Client: The target is a DUF6471 domain-containing protein from Pseudomonadota, possibly just one domain of it, and the binder is a nanobody.

Target sequence: MTEQTTVLDDAYWKGYVRGLLKAEIARRNISYVEISERLAAQGIHESPQNISNKIARGTFGAIFMVQVLRVIGCEELNVK

Starting nanobody: EVQLVESGGGLVQAGGSLRLSCVASGILVEDSALAWYRQPPGNERDWVATIVEVITAYADSVKGRFTVSRDNAKNTLYLQMNSLEPEDTATYYCWDVDNNIWGQGTLVTVSS

Where is the site?

Consultant: It spans helical target residues from Gly15 to Arg28, the loop from Asn29 to Ser31, and Tyr32. Numbering is sequential along each chain, not by an antibody scheme. Every structure and binding effect here is computed, not measured. Each design is compared with the parent sequence, the best so far.

Client: What happens with serine in place of both Ala57 in CDR2 and Asp98 in CDR3?

Consultant: Predicted binding is greatly reduced, and no reliable pose emerges. Ala57 has no stable contact, but Asp98 forms a salt bridge with target Lys22 and a hydrogen bond with target Tyr32. Losing that charge is a plausible cause, though the replacements aren't separated.

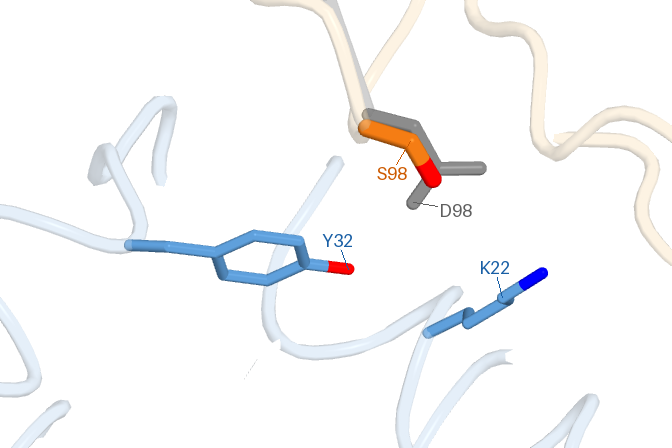
Serine (orange) in place of Asp98 (gray), with target Lys22 and Tyr32 (blue). Only one of the repeated predictions is pictured each time, with dashes for its possible hydrogen bonds; some don't hold up in repeat predictions, and the text doesn't count them.

Client: And methionine in place of Trp95, in CDR3?

Consultant: Predicted binding is reduced. Tryptophan rests against target Ala26 and Asn29, whereas methionine only grazes Asn29. Nanobody Tyr37 also loses two hydrogen bonds to the target backbone, so the broad ring may support its neighbours.

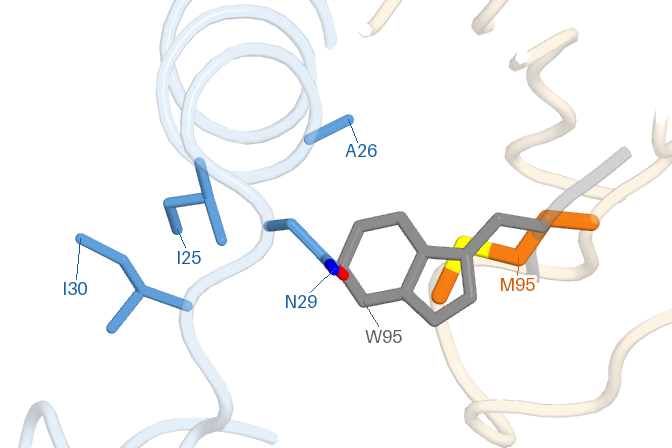
Methionine in place of Trp95, with target Ala26 and Asn29.

Client: What about glutamate in place of Ala57?

Consultant: Predicted binding is improved, and this becomes the parent sequence. The contacts don't explain it: glutamate sits near the like charge of target Glu24, and nanobody Ile55 loses its contact with target Tyr16.

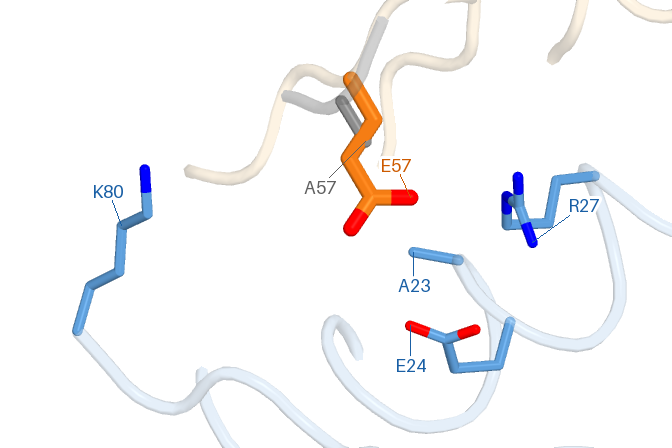
Glutamate in place of Ala57, with target Glu24, Arg27 and Lys80.

Client: How about glycine in place of Ala35 in CDR1, with asparagine in place of Asp98?

Consultant: Predicted binding is sharply reduced, with no dependable pose. Ala35 only brushes target Ala26. Asparagine keeps aspartate's shape but lacks the charge that pairs with target Lys22, which may matter, although glycine could also loosen the fold.

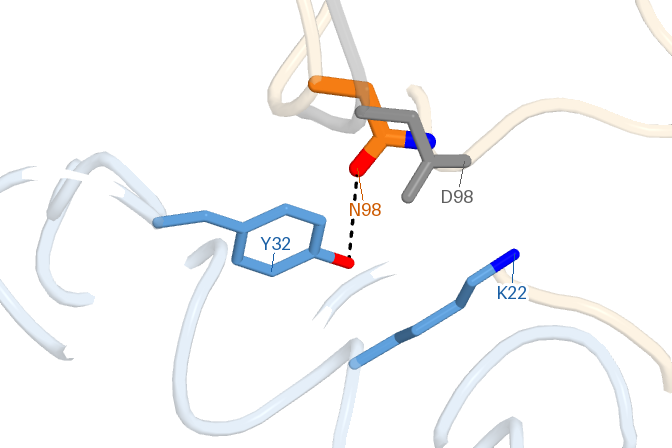
Asparagine in place of Asp98, with target Lys22 and Tyr32.

Client: In CDR2, what of isoleucine in place of Thr50 and valine in place of Ile55?

Consultant: Predicted binding is much reduced. Position 50 still meets target Ala23 and Ala26, and position 55 adds target Tyr16 to Gly19 and Leu20. Elsewhere, hydrogen bonds from nanobody Tyr37 to target Asn29 and from Asp98 to target Tyr32 disappear, suggesting a shifted fit.

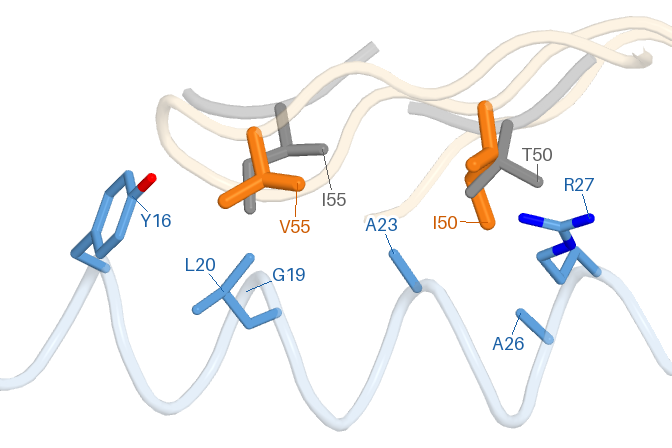
Isoleucine in place of Thr50 and valine in place of Ile55, with target Tyr16, Leu20, Ala23 and Ala26.

Client: And serine in place of both Thr50 and Val52?

Consultant: Predicted binding is essentially unchanged, so the parent sequence stays. Ser50 keeps only light contact with target Ala23 and Ala26. Ser52 trades valine's packing on target Gly19, Lys22 and Ala23 for a hydrogen bond to the Gly19 backbone, which may compensate.

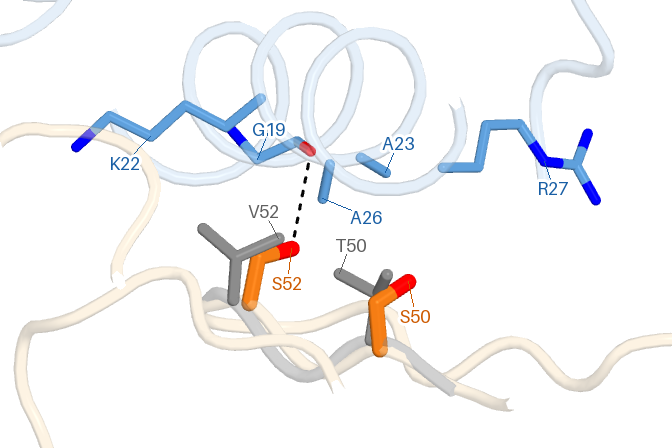
Serine in place of Thr50 and Val52, with target Gly19, Lys22, Ala23 and Ala26.

Client: What about phenylalanine in place of Ala35, with isoleucine in place of Glu57?

Consultant: Predicted binding is greatly reduced, and the pose is uncertain. A ring may not fit where alanine skims target Ala26, and the glutamate that helped earlier is gone. Either could be responsible.

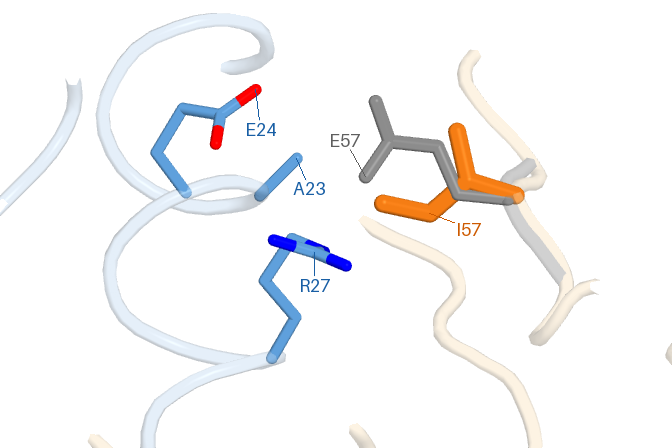
Isoleucine in place of Glu57, overlaid on the parent's pose, with target Ala23, Glu24 and Arg27.

Client: How does tyrosine do in place of Trp95?

Consultant: It leaves predicted binding far reduced. Tyrosine hydrogen-bonds to target Asn29 but gives up tryptophan's packing there and on target Ala26, and new CDR2 contacts don't make up for it. As with methionine, the lost broad surface seems to matter.

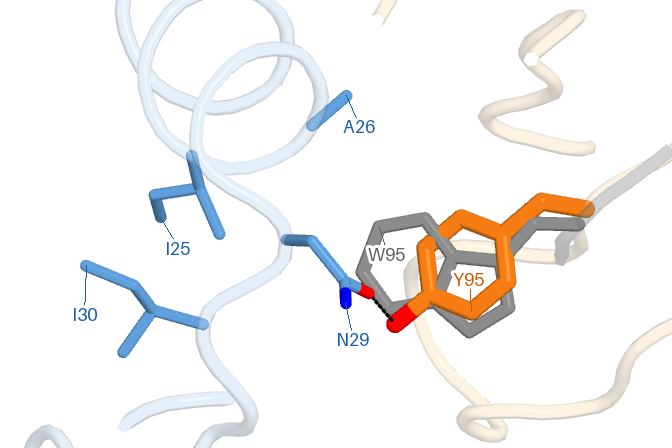
Tyrosine in place of Trp95, with target Ala26 and Asn29.

Client: And tryptophan in place of Glu57?

Consultant: Predicted binding is heavily reduced, with no trustworthy pose. Removing the like charge beside target Glu24 brings no rescue. Perhaps a bulky ring doesn't suit this charged edge.

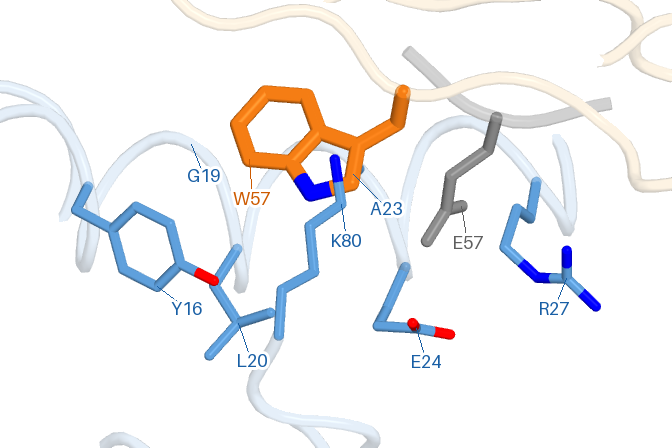
Tryptophan in place of Glu57, with target Ala23, Glu24, Arg27 and Lys80.

Client: What if proline goes in place of Ala33 in CDR1, isoleucine in place of Val52, leucine in place of Glu57 and glycine in place of Asp98?

Consultant: Predicted binding is greatly reduced, and no clear pose forms. In the parent sequence, Ala33, Val52 and Asp98 all meet target Lys22. Its surroundings are thus altered and Glu57 removed at once, so no single replacement can be blamed.

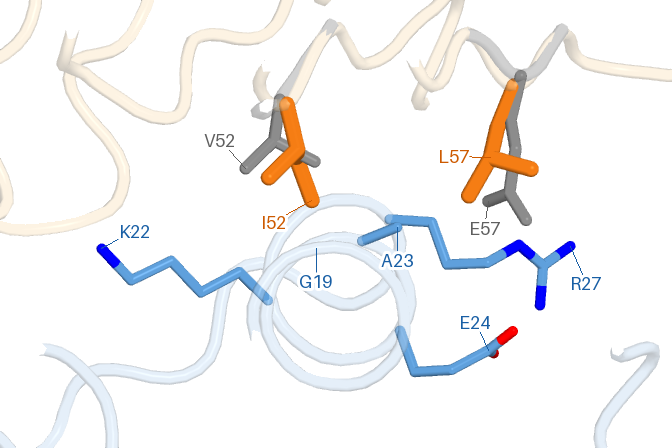
Isoleucine in place of Val52 and leucine in place of Glu57, overlaid on the parent's pose, with target Lys22, Ala23 and Glu24.

Client: In CDR3, what about threonine in place of Val97?

Consultant: Predicted binding is strongly reduced. Threonine keeps valine's contact with target Ala26 and adds target Ile25. The shapes are similar, so the cost may come from putting a hydroxyl against nonpolar side chains.

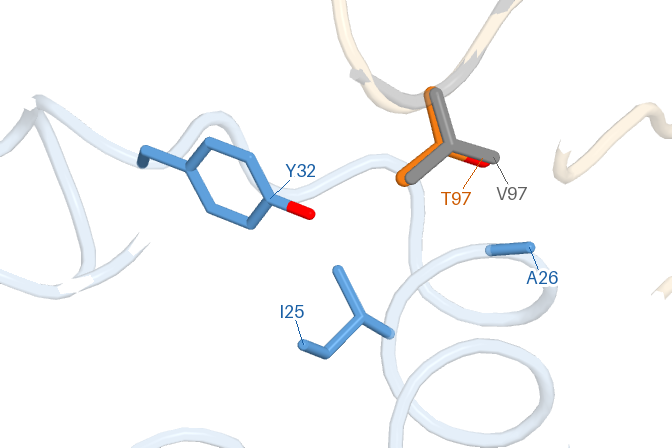
Threonine in place of Val97, with target Ile25 and Ala26.

Client: And isoleucine in place of Val97?

Consultant: Again predicted binding is greatly reduced. Isoleucine meets target Ala26 just as valine does, so the contacts give no reason. Together, these designs suggest a pocket sensitive to both size and polarity.

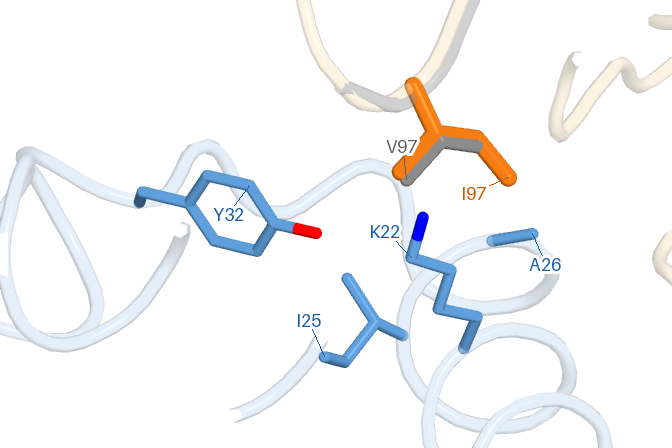
Isoleucine in place of Val97, with target Ile25, Ala26 and Tyr32.

Client: What does valine in place of Ile55 do alone?

Consultant: Predicted binding is much reduced, so the earlier loss need not involve isoleucine at position 50. Valine retains target Gly19 and Leu20 and adds Tyr16, which leaves the drop unexplained.

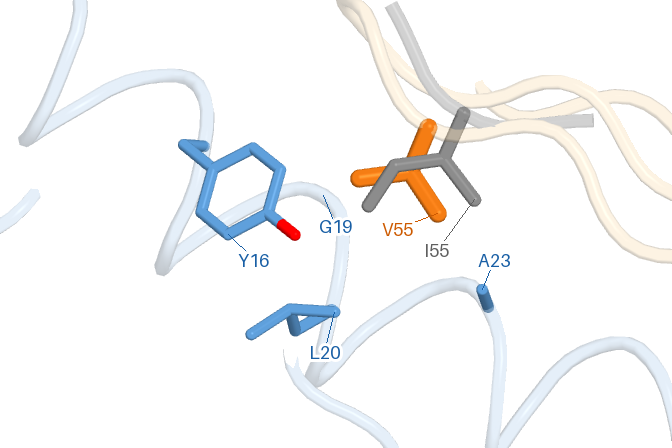
Valine in place of Ile55, with target Tyr16, Gly19 and Leu20.

Client: And serine in place of Glu53, in CDR2?

Consultant: Predicted binding is reduced. Glutamate lies over target Gly15 and Gly19 and forms a salt bridge with target Arg18. Short, neutral serine only skims Gly15, so the lost charge pair is a likely cause.

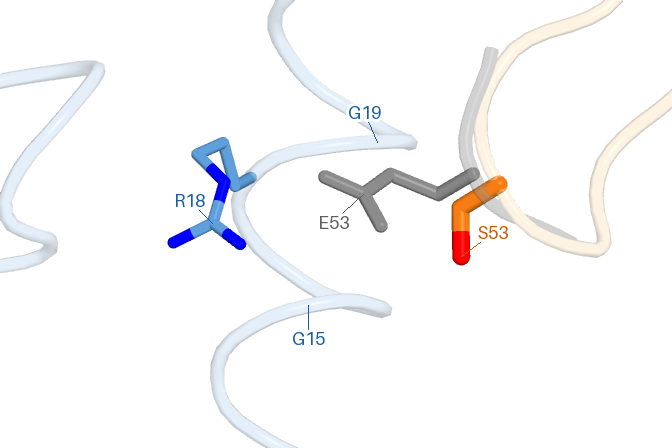
Serine in place of Glu53, with target Gly15, Arg18 and Gly19.

Client: How about tryptophan in place of Ile55, with threonine in place of Trp95?

Consultant: Predicted binding is severely reduced, without a credible pose. Threonine is probably too small to cover target Ala26 and Asn29. Since other replacements of Trp95 are costly alone, this says little about tryptophan beside target Gly19 and Leu20.

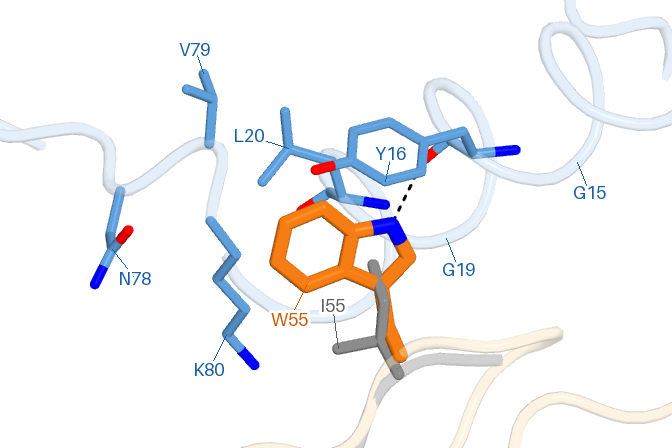
Tryptophan in place of Ile55, with target Tyr16, Gly19 and Leu20.

Client: What about phenylalanine in place of Ile55, with aspartate in place of Asn100 in CDR3?

Consultant: Predicted binding is improved, and both enter the parent sequence. Phenylalanine keeps target Gly19 and Leu20 and reaches target Tyr16 and Lys80, while Asp100 sits more firmly against target Ser31. Either could contribute.

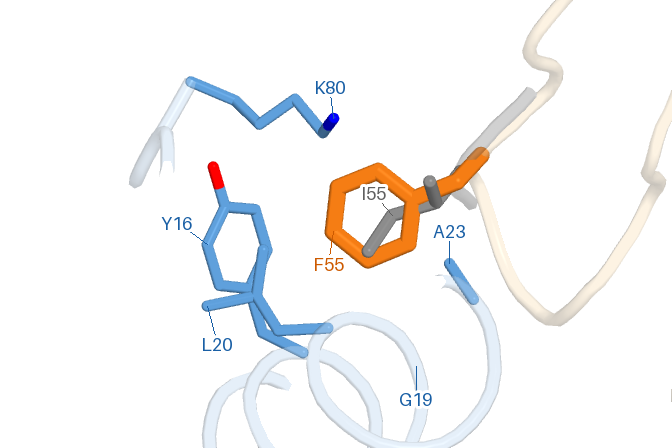
Phenylalanine in place of Ile55, with target Tyr16, Gly19, Leu20 and Lys80.

Client: And isoleucine back in place of Phe55?

Consultant: Predicted binding is reduced, so phenylalanine itself helps here. Isoleucine loses target Tyr16 and Lys80, and a salt bridge that nanobody Glu57 makes with Lys80 in the parent sequence also goes. The ring appears to cover this patch better.

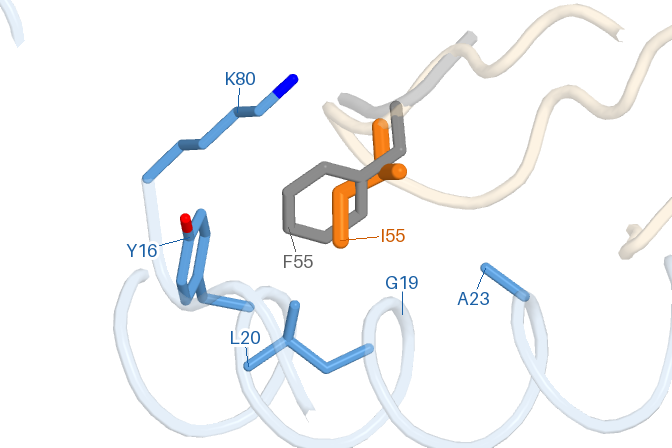
Isoleucine in place of Phe55, with target Tyr16, Leu20 and Lys80.

Client: What of glutamine in place of Ala33, valine in place of Ala35, isoleucine in place of Phe55 and aspartate in place of Glu57?

Consultant: Predicted binding is greatly reduced, and the pose is unresolved. Beyond losing the ring, larger CDR1 side chains may crowd target Lys22 and Ala26, and aspartate may fall short of target Lys80. These effects can't be separated.

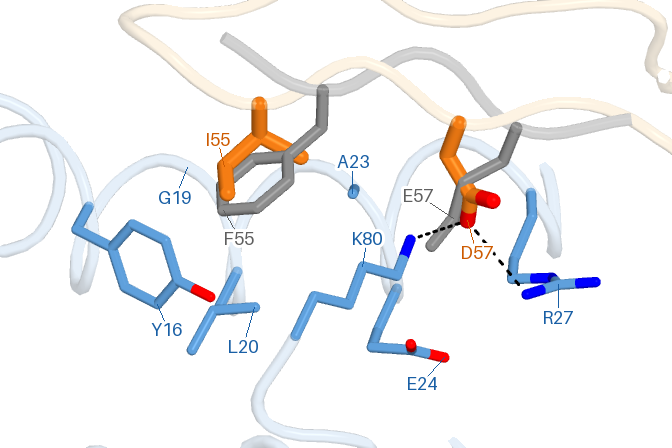
Isoleucine in place of Phe55 and aspartate in place of Glu57, with target Tyr16, Leu20, Glu24 and Lys80.

Client: And serine in place of Thr50, aspartate in place of Glu53, isoleucine in place of Val54 and glycine in place of Phe55?

Consultant: Predicted binding is improved, and all four are kept. Gly55 makes no lasting contact, but Ile54 extends from target Tyr16 to Gly19 and Leu20, apparently taking over the ring's role. Asp53 preserves the salt bridge with target Arg18, Ser50 grazes target Ala26 and Arg27, and Glu57 no longer sits near target Glu24. The credit belongs to the set.

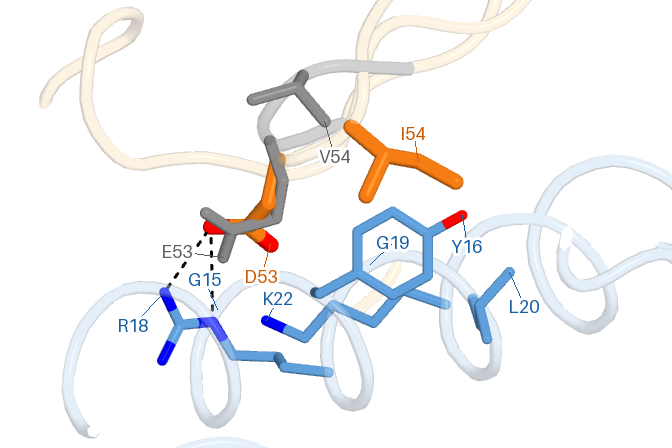
Aspartate in place of Glu53 and isoleucine in place of Val54, with target Tyr16, Arg18, Gly19 and Leu20.

Client: Which design is best overall?

Consultant: That last one, with Ser50, Asp53, Ile54, Gly55, Glu57 and Asp100. Its predicted binding is greatly improved over the start, and its interface is modelled with confidence.

Final sequence: EVQLVESGGGLVQAGGSLRLSCVASGILVEDSALAWYRQPPGNERDWVASIVDIGTEYADSVKGRFTVSRDNAKNTLYLQMNSLEPEDTATYYCWDVDNDIWGQGTLVTVSS

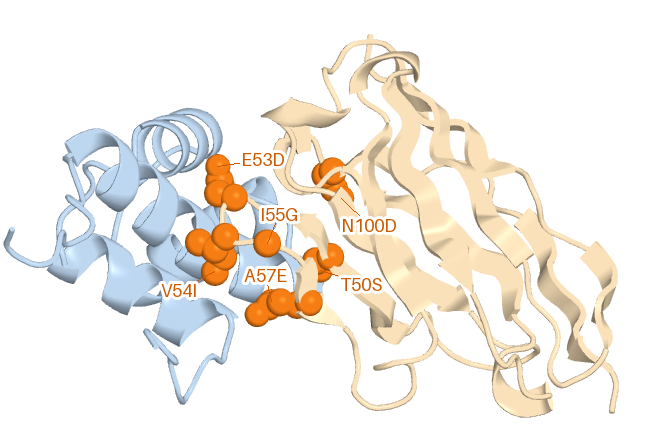
The final complex, target pale blue and nanobody pale orange, with side chains that differ from the start as orange spheres.

Client: So what does this target want from a binder?

Consultant: The predictions favor acidic side chains at nanobody positions 53 and 98, facing target Arg18 and Lys22, though position 98 is never changed alone. They favor tryptophan at 95 and valine at 97 over target Ala26, and nonpolar cover for target Tyr16, Gly19 and Leu20, from either Phe55 or Ile54 alongside Gly55. Glutamate is preferred at 57, for unclear reasons.

Ala33 and Val52 lie against target Lys22, while framework Tyr37 hydrogen-bonds to the target backbone, flanked by Trp47 on target Arg27 and Trp102 on target Asn29. Positions 50 and 52 tolerate serine together.

The predictions argue against removing those acidic partners, shrinking Trp95, enlarging Val97 or making it polar, and putting valine at 55 or tryptophan at 57. Extra contacts alone don't ensure better predicted binding.